# A nanobody against a bacterial YCII-related domain-containing protein

Target sequence: MKYLLLVHHDEEAFAKMSAATRAQLLAESIQLCHRLNGKGQYVHASPLQPAATGAIVRVRDGKPTVTDGPFIETHEQLAGYFLIDAKDRDDAIRIAGLVPGARIGSVEVRPLREITGLPRE

Starting nanobody: QLQLVESGGGLVQAGGSLRLSCTASGSTVFMGWFRQGPGKEREFVAYIFVKDGSTYYADSVKGRFTISRDNAKNTLYLQMNSLKSEDTAVYYCAALSVEDPDGLVWGKGTRVTVSS

The predicted pose of the binder on its target:
Amino acid sequence: MKYLLLVHHDEEAFAKMSAATRAQLLAESIQLCHRLNGKGQYVHASPLQPAATGAIVRVRDGKPTVTDGPFIETHEQLAGYFLIDAKDRDDAIRIAGLVPGARIGSVEVRPLREITGLPRE
Amino acid sequence: QLQLVESGGGLVQAGGSLRLSCTASGSTVFMGWFRQGPGKEREFVAYIFVKDGSTYYADSVKGRFTISRDNAKNTLYLQMNSLKSEDTAVYYCAALSVEDPDGLVWGKGTRVTVSS
């Protein structure tokens, strides 16, 4: 069953880390992806650019508005994701605990809602 | 820009041994070996974390291959023992740079052929 792991961290605290520490965290994340792939549990993953590079789009009464940056200022910002194929919810939570971002922030575990009619079905 | 130069590939008989080397031009956090066999996707073989020397191996090579690093020479090694025909592949050195950690940098590869 597919789960989305949403990685959140404090971007200000992350920026204060040494370059070597940030590179180590990325290396551990890359290595985790390869371990998961060896078990058939890796679907996709990526780090995200900083929240300030994002935009919020709303449409009200057919009129779009666009606001740069994140919708809400928070202590932790969305920093990346893993899409995995786990045995069950407990297995997905176990994998989330292996994500390096769990040590410096939070990992949200959300099951995918499986639907038909999307491309490549 | 981080550069990786592999060497040590060649032809070897099954049951034999071979040692691969990879020299990095800059500081790394993580170094590893990957391989691509005929008609297969590139797969993980082994890696080492520079900070604490922790090593990890693919199940298919545990007990036969040993990854190591010479910090003074900035050189990664893969000692391959008890070689099997299924180990035939192009072996790639990969590393994550300290200075520019946008993802793995790859060497050009070195070919290993294991004959029966």
């Amino acid at each position: 069953m597919k789960y989305l792991l949403l990685v959140h961290h404090d971007e200000e605290a992350f920026a204060k880390m040494s370059a070597a520490t940030r590179a180590q965290l990325l290396a551990e994340s890359i290595q985790l992806c390869h371990r998961l792939n060896g078990k058939g549990q890796y679907v996709h993953a990526s780090p995200l650019q900083p929240a300030a590079t994002g935009a919020i789009v709303r449409v009200r009464d057919g009129k779009p508005t666009v606001t740069d940056g994140p919708f809400i200022e928070t202590h932790e910002q969305l920093a990346g994701y893993f899409l995995i194929d786990a045995k069950d919810r407990d297995d997905a939570i176990r994998i989330a605990g292996l994500v390096p971002g769990a040590r410096i922030g939070s990992v949200e575990v959300r099951p995918l809602r499986e639907i038909t009619g999307l491309p490549r079905e | 820009q981080l550069q990786l130069v592999e060497s040590g590939g060649g032809l070897v008989q099954a049951g034999g041994s071979l040692r691969l080397s990879c020299t990095a031009s800059g500081s790394t956090v993580f170094m590893g070996w990957f391989r691509q066999g005929p008609g297969k996707e590139r797969e993980f073989v082994a890696y080492i974390f520079v900070k604490d020397g922790s090593t990890y191996y693919a199940d298919s090579v545990k007990g036969r291959f040993t990854i190591s690093r010479d910090n003074a020479k900035n050189t990664l090694y893969l000692q391959m023992n008890s070689l099997k025909s299924e180990d035939t592949a192009v072996y790639y050195c990969a590393a994550l740079s300290v200075e520019d950690p946008d993802g793995l940098v790859w060497g050009k590869g070195t070919r290993v052929t294991v004959s029966s």

The site is a helical stretch of the target, from Ala19 to Arg35. It offers small and nonpolar side chains (Ala20, Ala23, Leu26, Ala27, Ile30) among polar ones (Arg22, Gln24, Glu28, Gln31, His34). The nanobody meets it with its three binding loops, CDR1 to CDR3, and nearby framework residues.

All structures and outcomes here are predictions, with no measured binding data behind them. Numbering runs sequentially along each chain and follows no antibody scheme. Each step mutates the current lead, which at first is the starting nanobody.

## CDR2 and the end of CDR3

Step 1, Phe49→Tyr, is predicted to bind far worse. In the current lead, this CDR2 ring lies against the target's Gln24, Ala27 and Glu28, whereas the variant cannot be placed reliably. Tyrosine adds only a hydroxyl, which may lack room or a hydrogen-bonding partner.

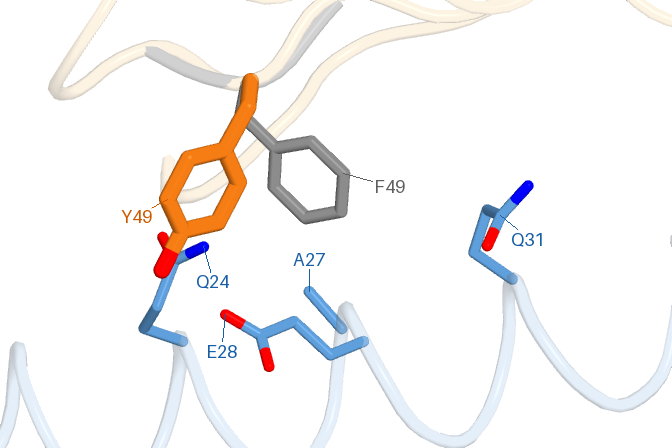
Phe49→Tyr laid onto the earlier pose, with the old side chain in gray, the new one in orange and target residues Gln24, Ala27, Glu28 and Gln31 in blue. Each close-up shows one of several predicted models, with close polar atoms joined by dashes; the text goes by what most predictions agree on, which may be fewer bonds.

Step 2, Leu104→Arg, leaves predicted binding about the same. Leucine, late in CDR3, touches target Ile30, while arginine finds no lasting partner. Binder Phe30 and Phe49 pick up Ile30 as other contacts shift, which may offset the loss. The current lead keeps leucine.

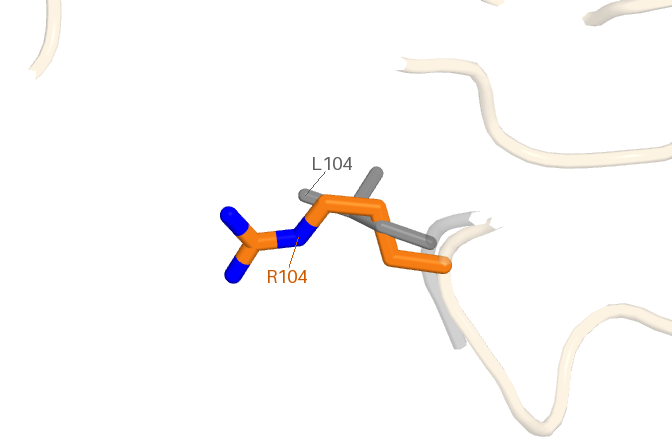
Leu104→Arg, with the old binder laid onto the new pose.

Step 3 combines Phe49→Asn, Tyr56→Asn and Gly103→Phe, and is predicted to impair binding severely. Binder Tyr56 and Gly103 only graze the target's Gln31 and Leu26, respectively, so losing the Phe49 ring is a plausible cause. The variant has no dependable pose, however, and the three effects cannot be separated.

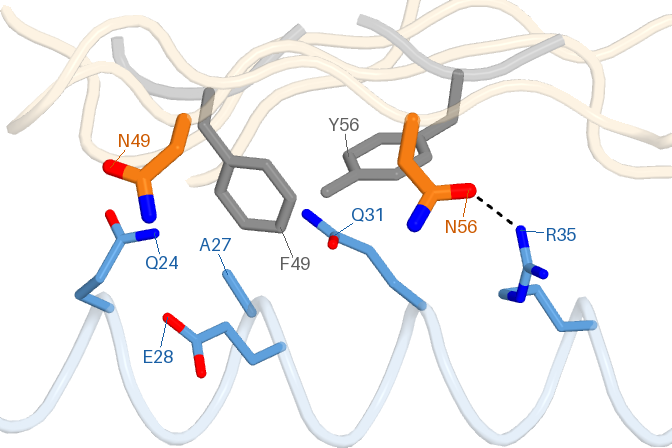
Phe49→Asn and Tyr56→Asn beside target Gln24, Ala27, Glu28, Gln31 and Arg35.

## CDR1 and the early turns of the helix

In step 4, Val29→Ser, Phe49→Leu and Val98→Thr are predicted to diminish binding greatly. Binder Val29 normally rests on target Ala23 and Gln24, and binder Val98 on target Ala20. Making both more polar while removing an aromatic ring may cost too much nonpolar packing, though no clear binding mode remains to show it.

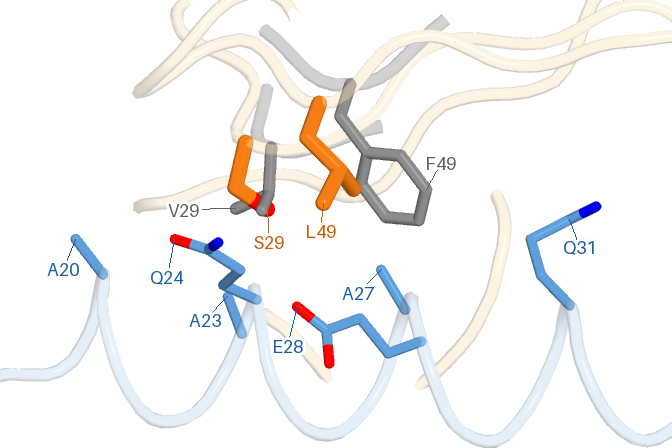
Phe49→Leu and Val29→Ser near target Ala23, Gln24, Ala27 and Glu28.

Step 5, Val29→Phe, is predicted to bind far worse. Valine's fit against target Ala23 and Gln24 gives way to an uncertain placement. The loop probably sits too close to the helix to accept a ring.

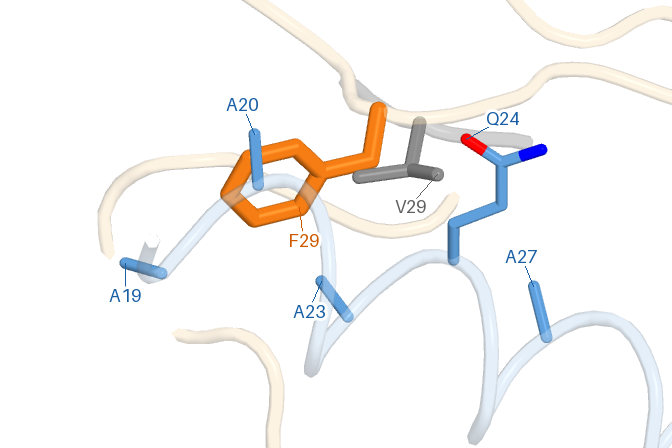
Val29→Phe with target Ala19, Ala20, Ala23, Gln24 and Ala27.

Step 6, Val29→Ala, is predicted to impair binding, though less drastically than phenylalanine. The pose is again uncertain, and alanine may be too short to cover target Ala23 and Gln24. With both a larger and a smaller side chain losing, this position appears to select for size.

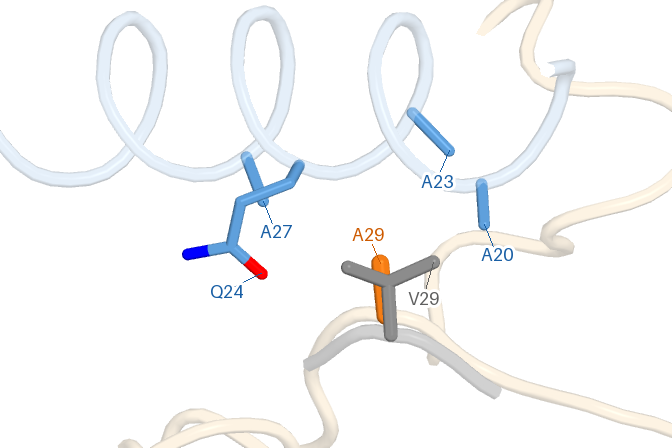
Val29→Ala with target Ala20, Ala23, Gln24 and Ala27.

## CDR3 and the nonpolar face

Step 7 brings Pro101→Leu, Gly103→Arg and Leu104→Glu, which together are predicted to diminish binding sharply. In the current lead, Pro101 meets target Ala23 and Leu104 meets target Ile30, but the variant yields no trustworthy complex. New charges near a nonpolar surface could be responsible, as could a change in loop shape.

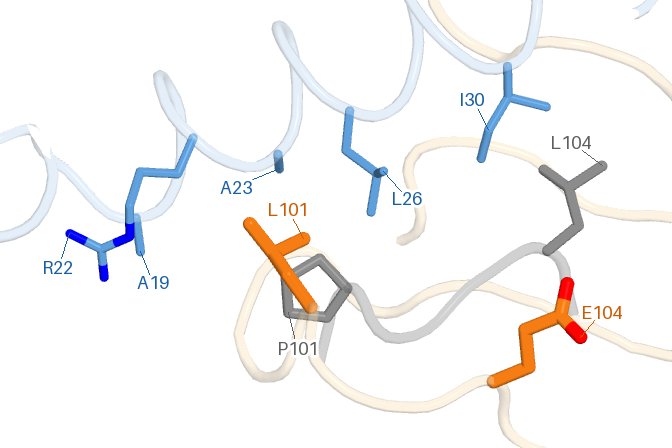
Pro101→Leu and Leu104→Glu near target Ala19, Arg22, Ala23, Leu26 and Ile30.

With Gly103→Glu alone, step 8 is predicted to bind far worse. Glycine only brushes target Leu26 and the variant's pose is unresolved, so contacts do not explain the loss. The loop may need glycine's small size or backbone freedom, which would also fit the losses involving phenylalanine and arginine here.

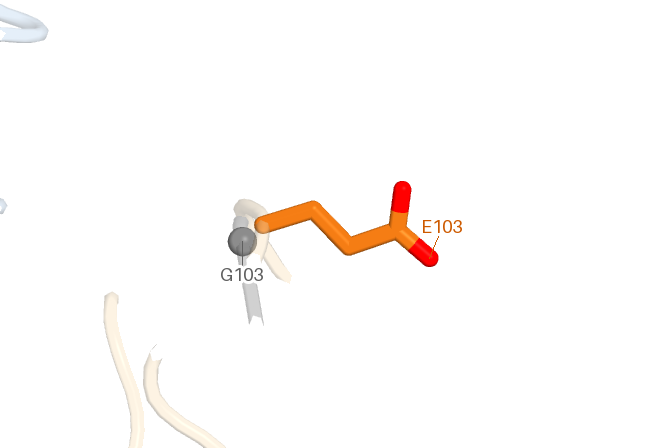
Gly103→Glu, with the variant laid onto the earlier pose.

Step 9 makes Phe30→Trp, Tyr56→Phe and Val98→Ala, and is predicted to impair binding heavily. Binder Phe30 lies on target Ala27, where tryptophan could be too bulky, and alanine at 98 offers less surface to target Ala20. Without a reliable pose or separate mutations, both explanations remain guesses.

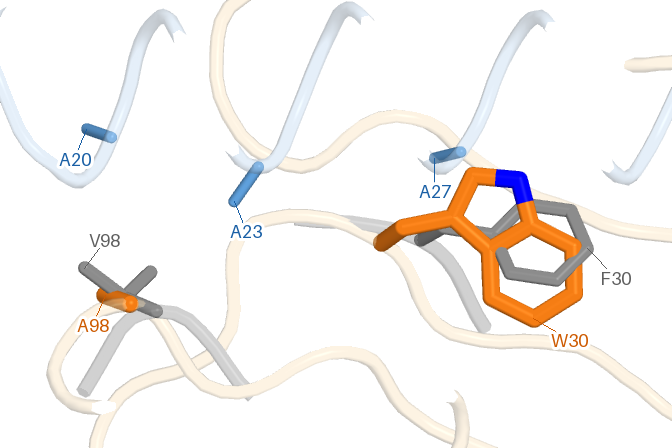
Val98→Ala and Phe30→Trp beside target Ala20, Ala23 and Ala27.

In step 10, Val98→Ser, Asp100→Asn and Asp102→Asn are predicted to diminish binding. Of the original residues, only Val98 steadily touches the target, at Ala20, and the variant does not settle into a clear position. Either reduced packing or the removal of two negative charges could matter.

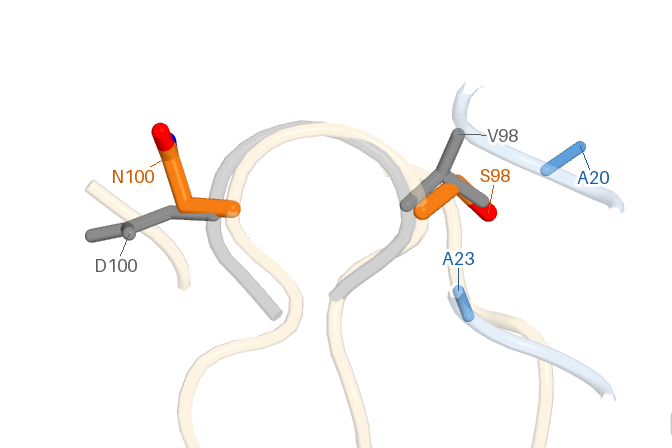
Val98→Ser and Asp100→Asn near target Ala20 and Ala23.

Step 11, with Leu96→Ile, Glu99→Ser and Asp102→Asn, is predicted to bind worse. Binder Leu96 nestles among target Ala23, Leu26 and Ala27, while neither acidic residue has a regular partner on the helix. The new complex is too uncertain to show which change is responsible.

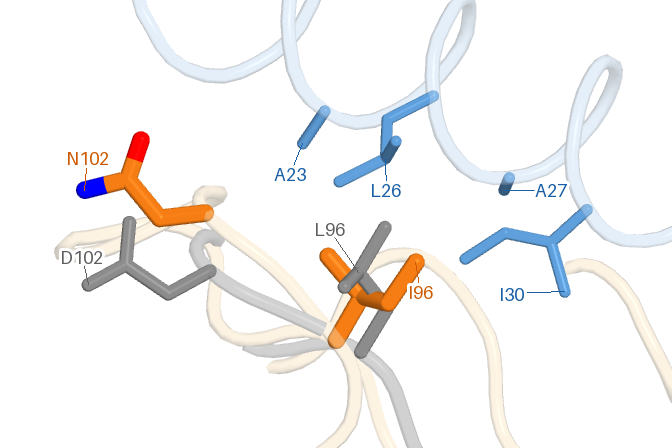
Leu96→Ile and Asp102→Asn with target Ala23, Leu26, Ala27 and Ile30.

Step 12, Glu99→Tyr, is predicted to impair binding. Glutamate makes no persistent target contact and the variant has no well-defined pose, so the interface offers no explanation. An indirect effect on CDR3 shape or charge is possible.

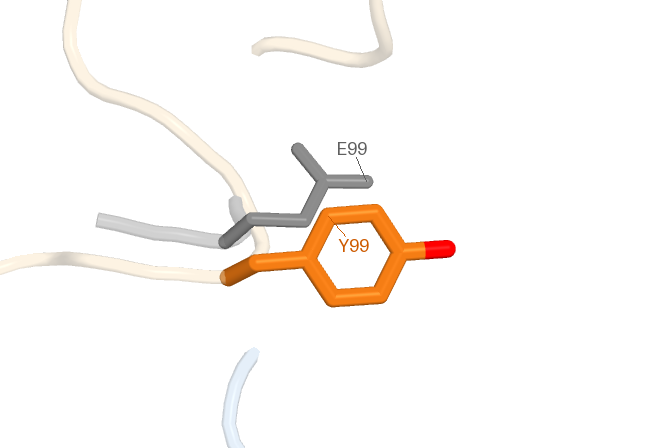
Close-up of Glu99→Tyr in the binder.

Step 13 joins Phe30→Leu, Leu96→Ile and Pro101→Thr, and is predicted to improve binding. Binder Leu30 keeps the contact with target Ala27, and Thr101 the one with target Ala23. Ile96 still meets both alanines but lets go of target Leu26. Subtler fit or loop geometry may explain the gain, which belongs to no single mutation. All three enter the current lead, including an isoleucine that was part of a losing set in step 11.

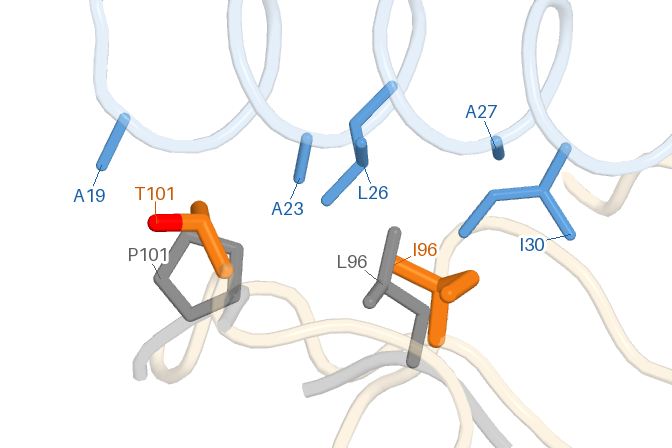
Leu96→Ile and Pro101→Thr with target Ala19, Ala23, Leu26, Ala27 and Ile30.

## Along the helix, from Ala20 to Arg35

Step 14, Phe49→Ile, is predicted to bind far worse. The ring now spans target Ala27, Glu28 and Gln31, and with isoleucine no convincing arrangement emerges. Hydrophobicity alone seems insufficient. Given the losses involving tyrosine, asparagine and leucine, the position probably favors a flat, wholly nonpolar ring.

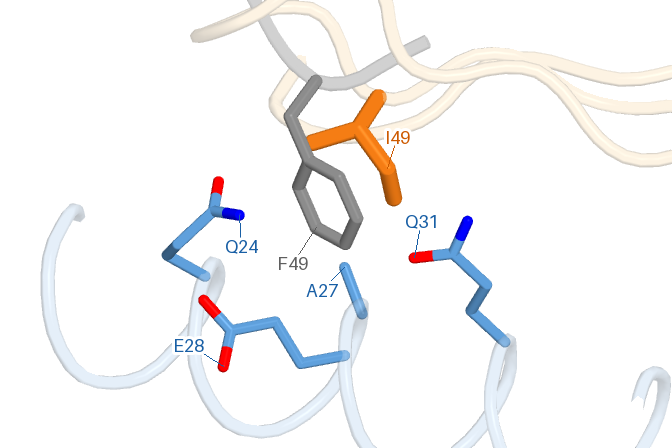
Phe49→Ile beside target Gln24, Ala27, Glu28 and Gln31.

Step 15, Val98→Thr, is predicted to boost binding. Threonine keeps valine's branched shape and its packing against target Ala20, and a hydrogen bond forms between the two residues' backbones. The hydroxyl is not part of that bond, so it may help indirectly by repositioning the loop. Elsewhere, binder Leu30 and Tyr47 shift their packing to target Ile30, and binder Phe34 leaves target His34. Thr98 is carried forward, and its result here suggests that the other mutations drove the loss in step 4, although the background differs.

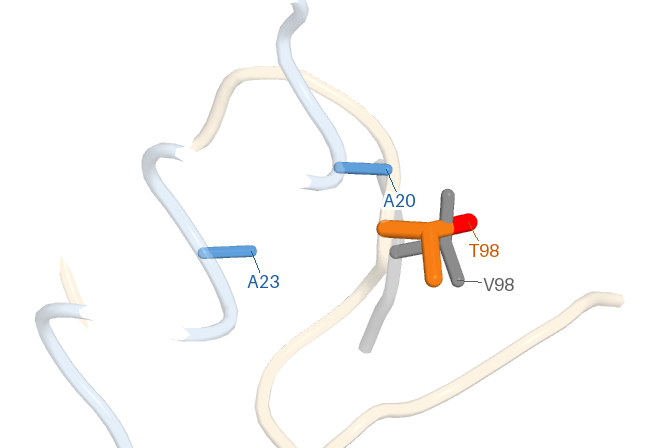
Val98→Thr with target Ala20 and Ala23.

With Tyr47→Ser, step 16 is predicted to bind better. The tyrosine, just before CDR2, leans on target Ile30 and His34, whereas serine forms a hydrogen bond with target Gln31. Binder Leu30, Phe34 and Phe49 regain the target's Ala27, His34 and Glu28, respectively, while some other packing, mostly on Ile30, is lost. A small polar side chain may let its neighbors settle more comfortably on the helix. Ser47 joins the current lead.

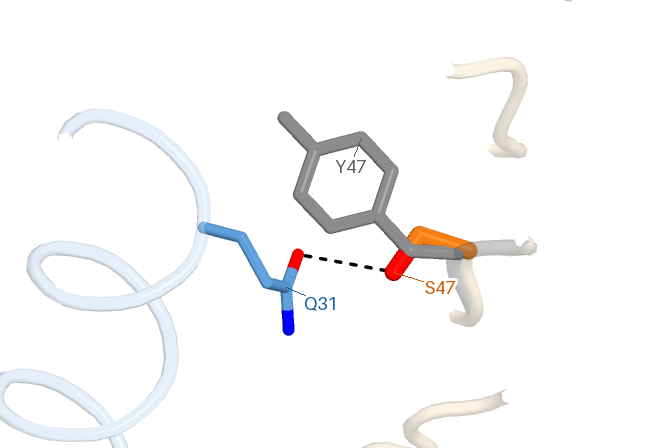
Tyr47→Ser beside target Gln31, with the old binder laid onto the new pose.

Step 17, Leu30→Phe, makes no appreciable difference to predicted binding. The restored ring covers target Ala27, as leucine does, and also reaches Gln31 without evident benefit. This hints that position 30 contributes little to the gain in step 13. Leucine stays.

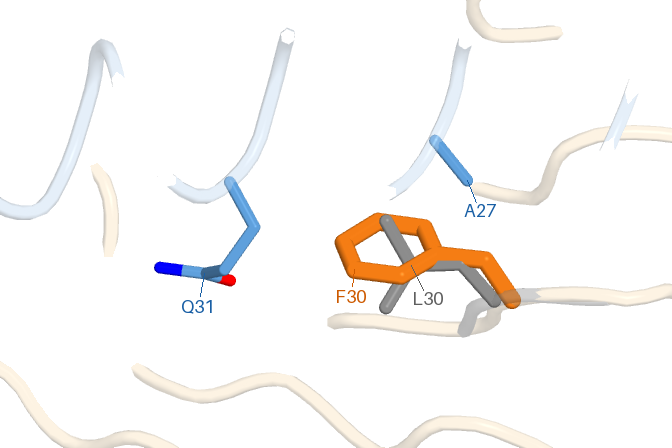
Leu30→Phe with target Ala27 and Gln31.

Step 18 applies Val29→Phe to the current lead and is predicted to diminish binding greatly. Valine still fits against target Ala23 and Gln24, and the ring again leaves the pose in doubt. The apparent size limit persists despite the changes elsewhere.

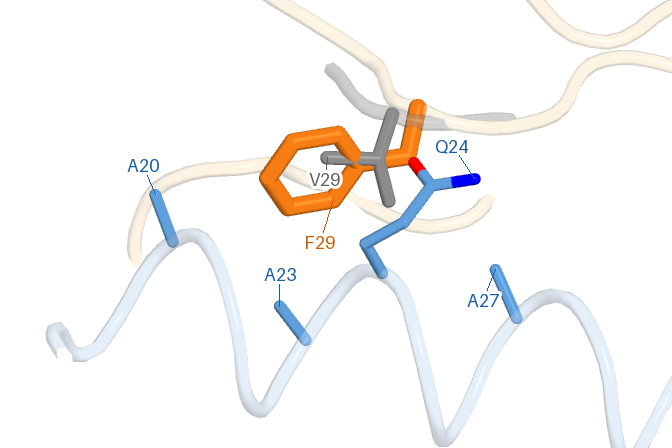
Val29→Phe beside target Ala20, Ala23, Gln24 and Ala27.

Step 19, Tyr56→Leu, is predicted to bind about as well as the current lead. Tyrosine, just past CDR2, now lies against target Gln31 and Arg35. Leucine keeps both and adds His34, suggesting that this packing needs no aromatic ring. The mutation is not retained.

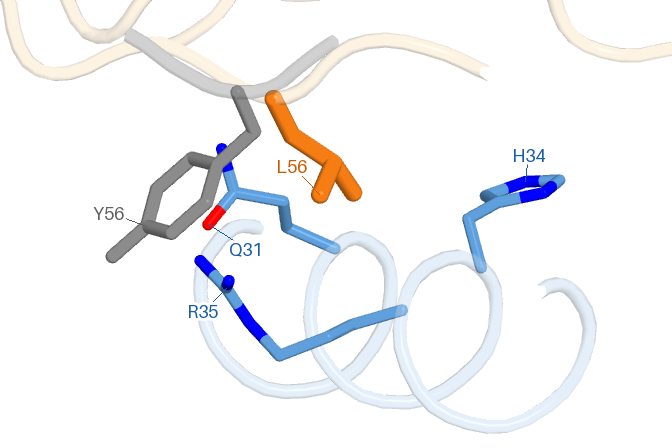
Tyr56→Leu with target Gln31, His34 and Arg35.

## The whole interface

The best design overall comes from step 16: QLQLVESGGGLVQAGGSLRLSCTASGSTVLMGWFRQGPGKEREFVASIFVKDGSTYYADSVKGRFTISRDNAKNTLYLQMNSLKSEDTAVYYCAAISTEDTDGLVWGKGTRVTVSS

It carries Phe30→Leu, Tyr47→Ser, Leu96→Ile, Val98→Thr and Pro101→Thr. It is predicted to bind far better than the starting nanobody, and its interface is modelled with confidence.

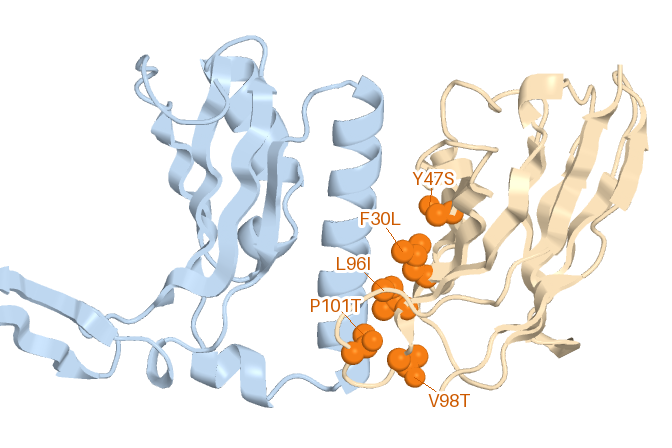
The final complex, with the target in pale blue, the binder in pale orange and the side chains that differ from the start as orange spheres.

The predictions favor closely fitted nonpolar side chains over the target's alanines. On the binder, that means valine at 29, leucine or phenylalanine at 30, phenylalanine at 49 and an aliphatic residue such as isoleucine at 96. Further along, binder Phe34 and Phe44, neither of them mutated, meet target His34, and either tyrosine or leucine at 56 covers target Gln31 and Arg35.

Polar residues are favored at particular spots around this core. Binder Ser47 hydrogen-bonds to target Gln31, and Thr98 pairs its backbone with that of target Ala20. Binder Asp100 forms a salt bridge with target Arg22 in the final model, though no step isolates its value.

The predictions disfavor resizing Val29, replacing Phe49 or giving Gly103 a large or charged side chain. Every variant that removes an acidic residue from CDR3 is also predicted to bind worse, so even loop positions with little target contact call for care.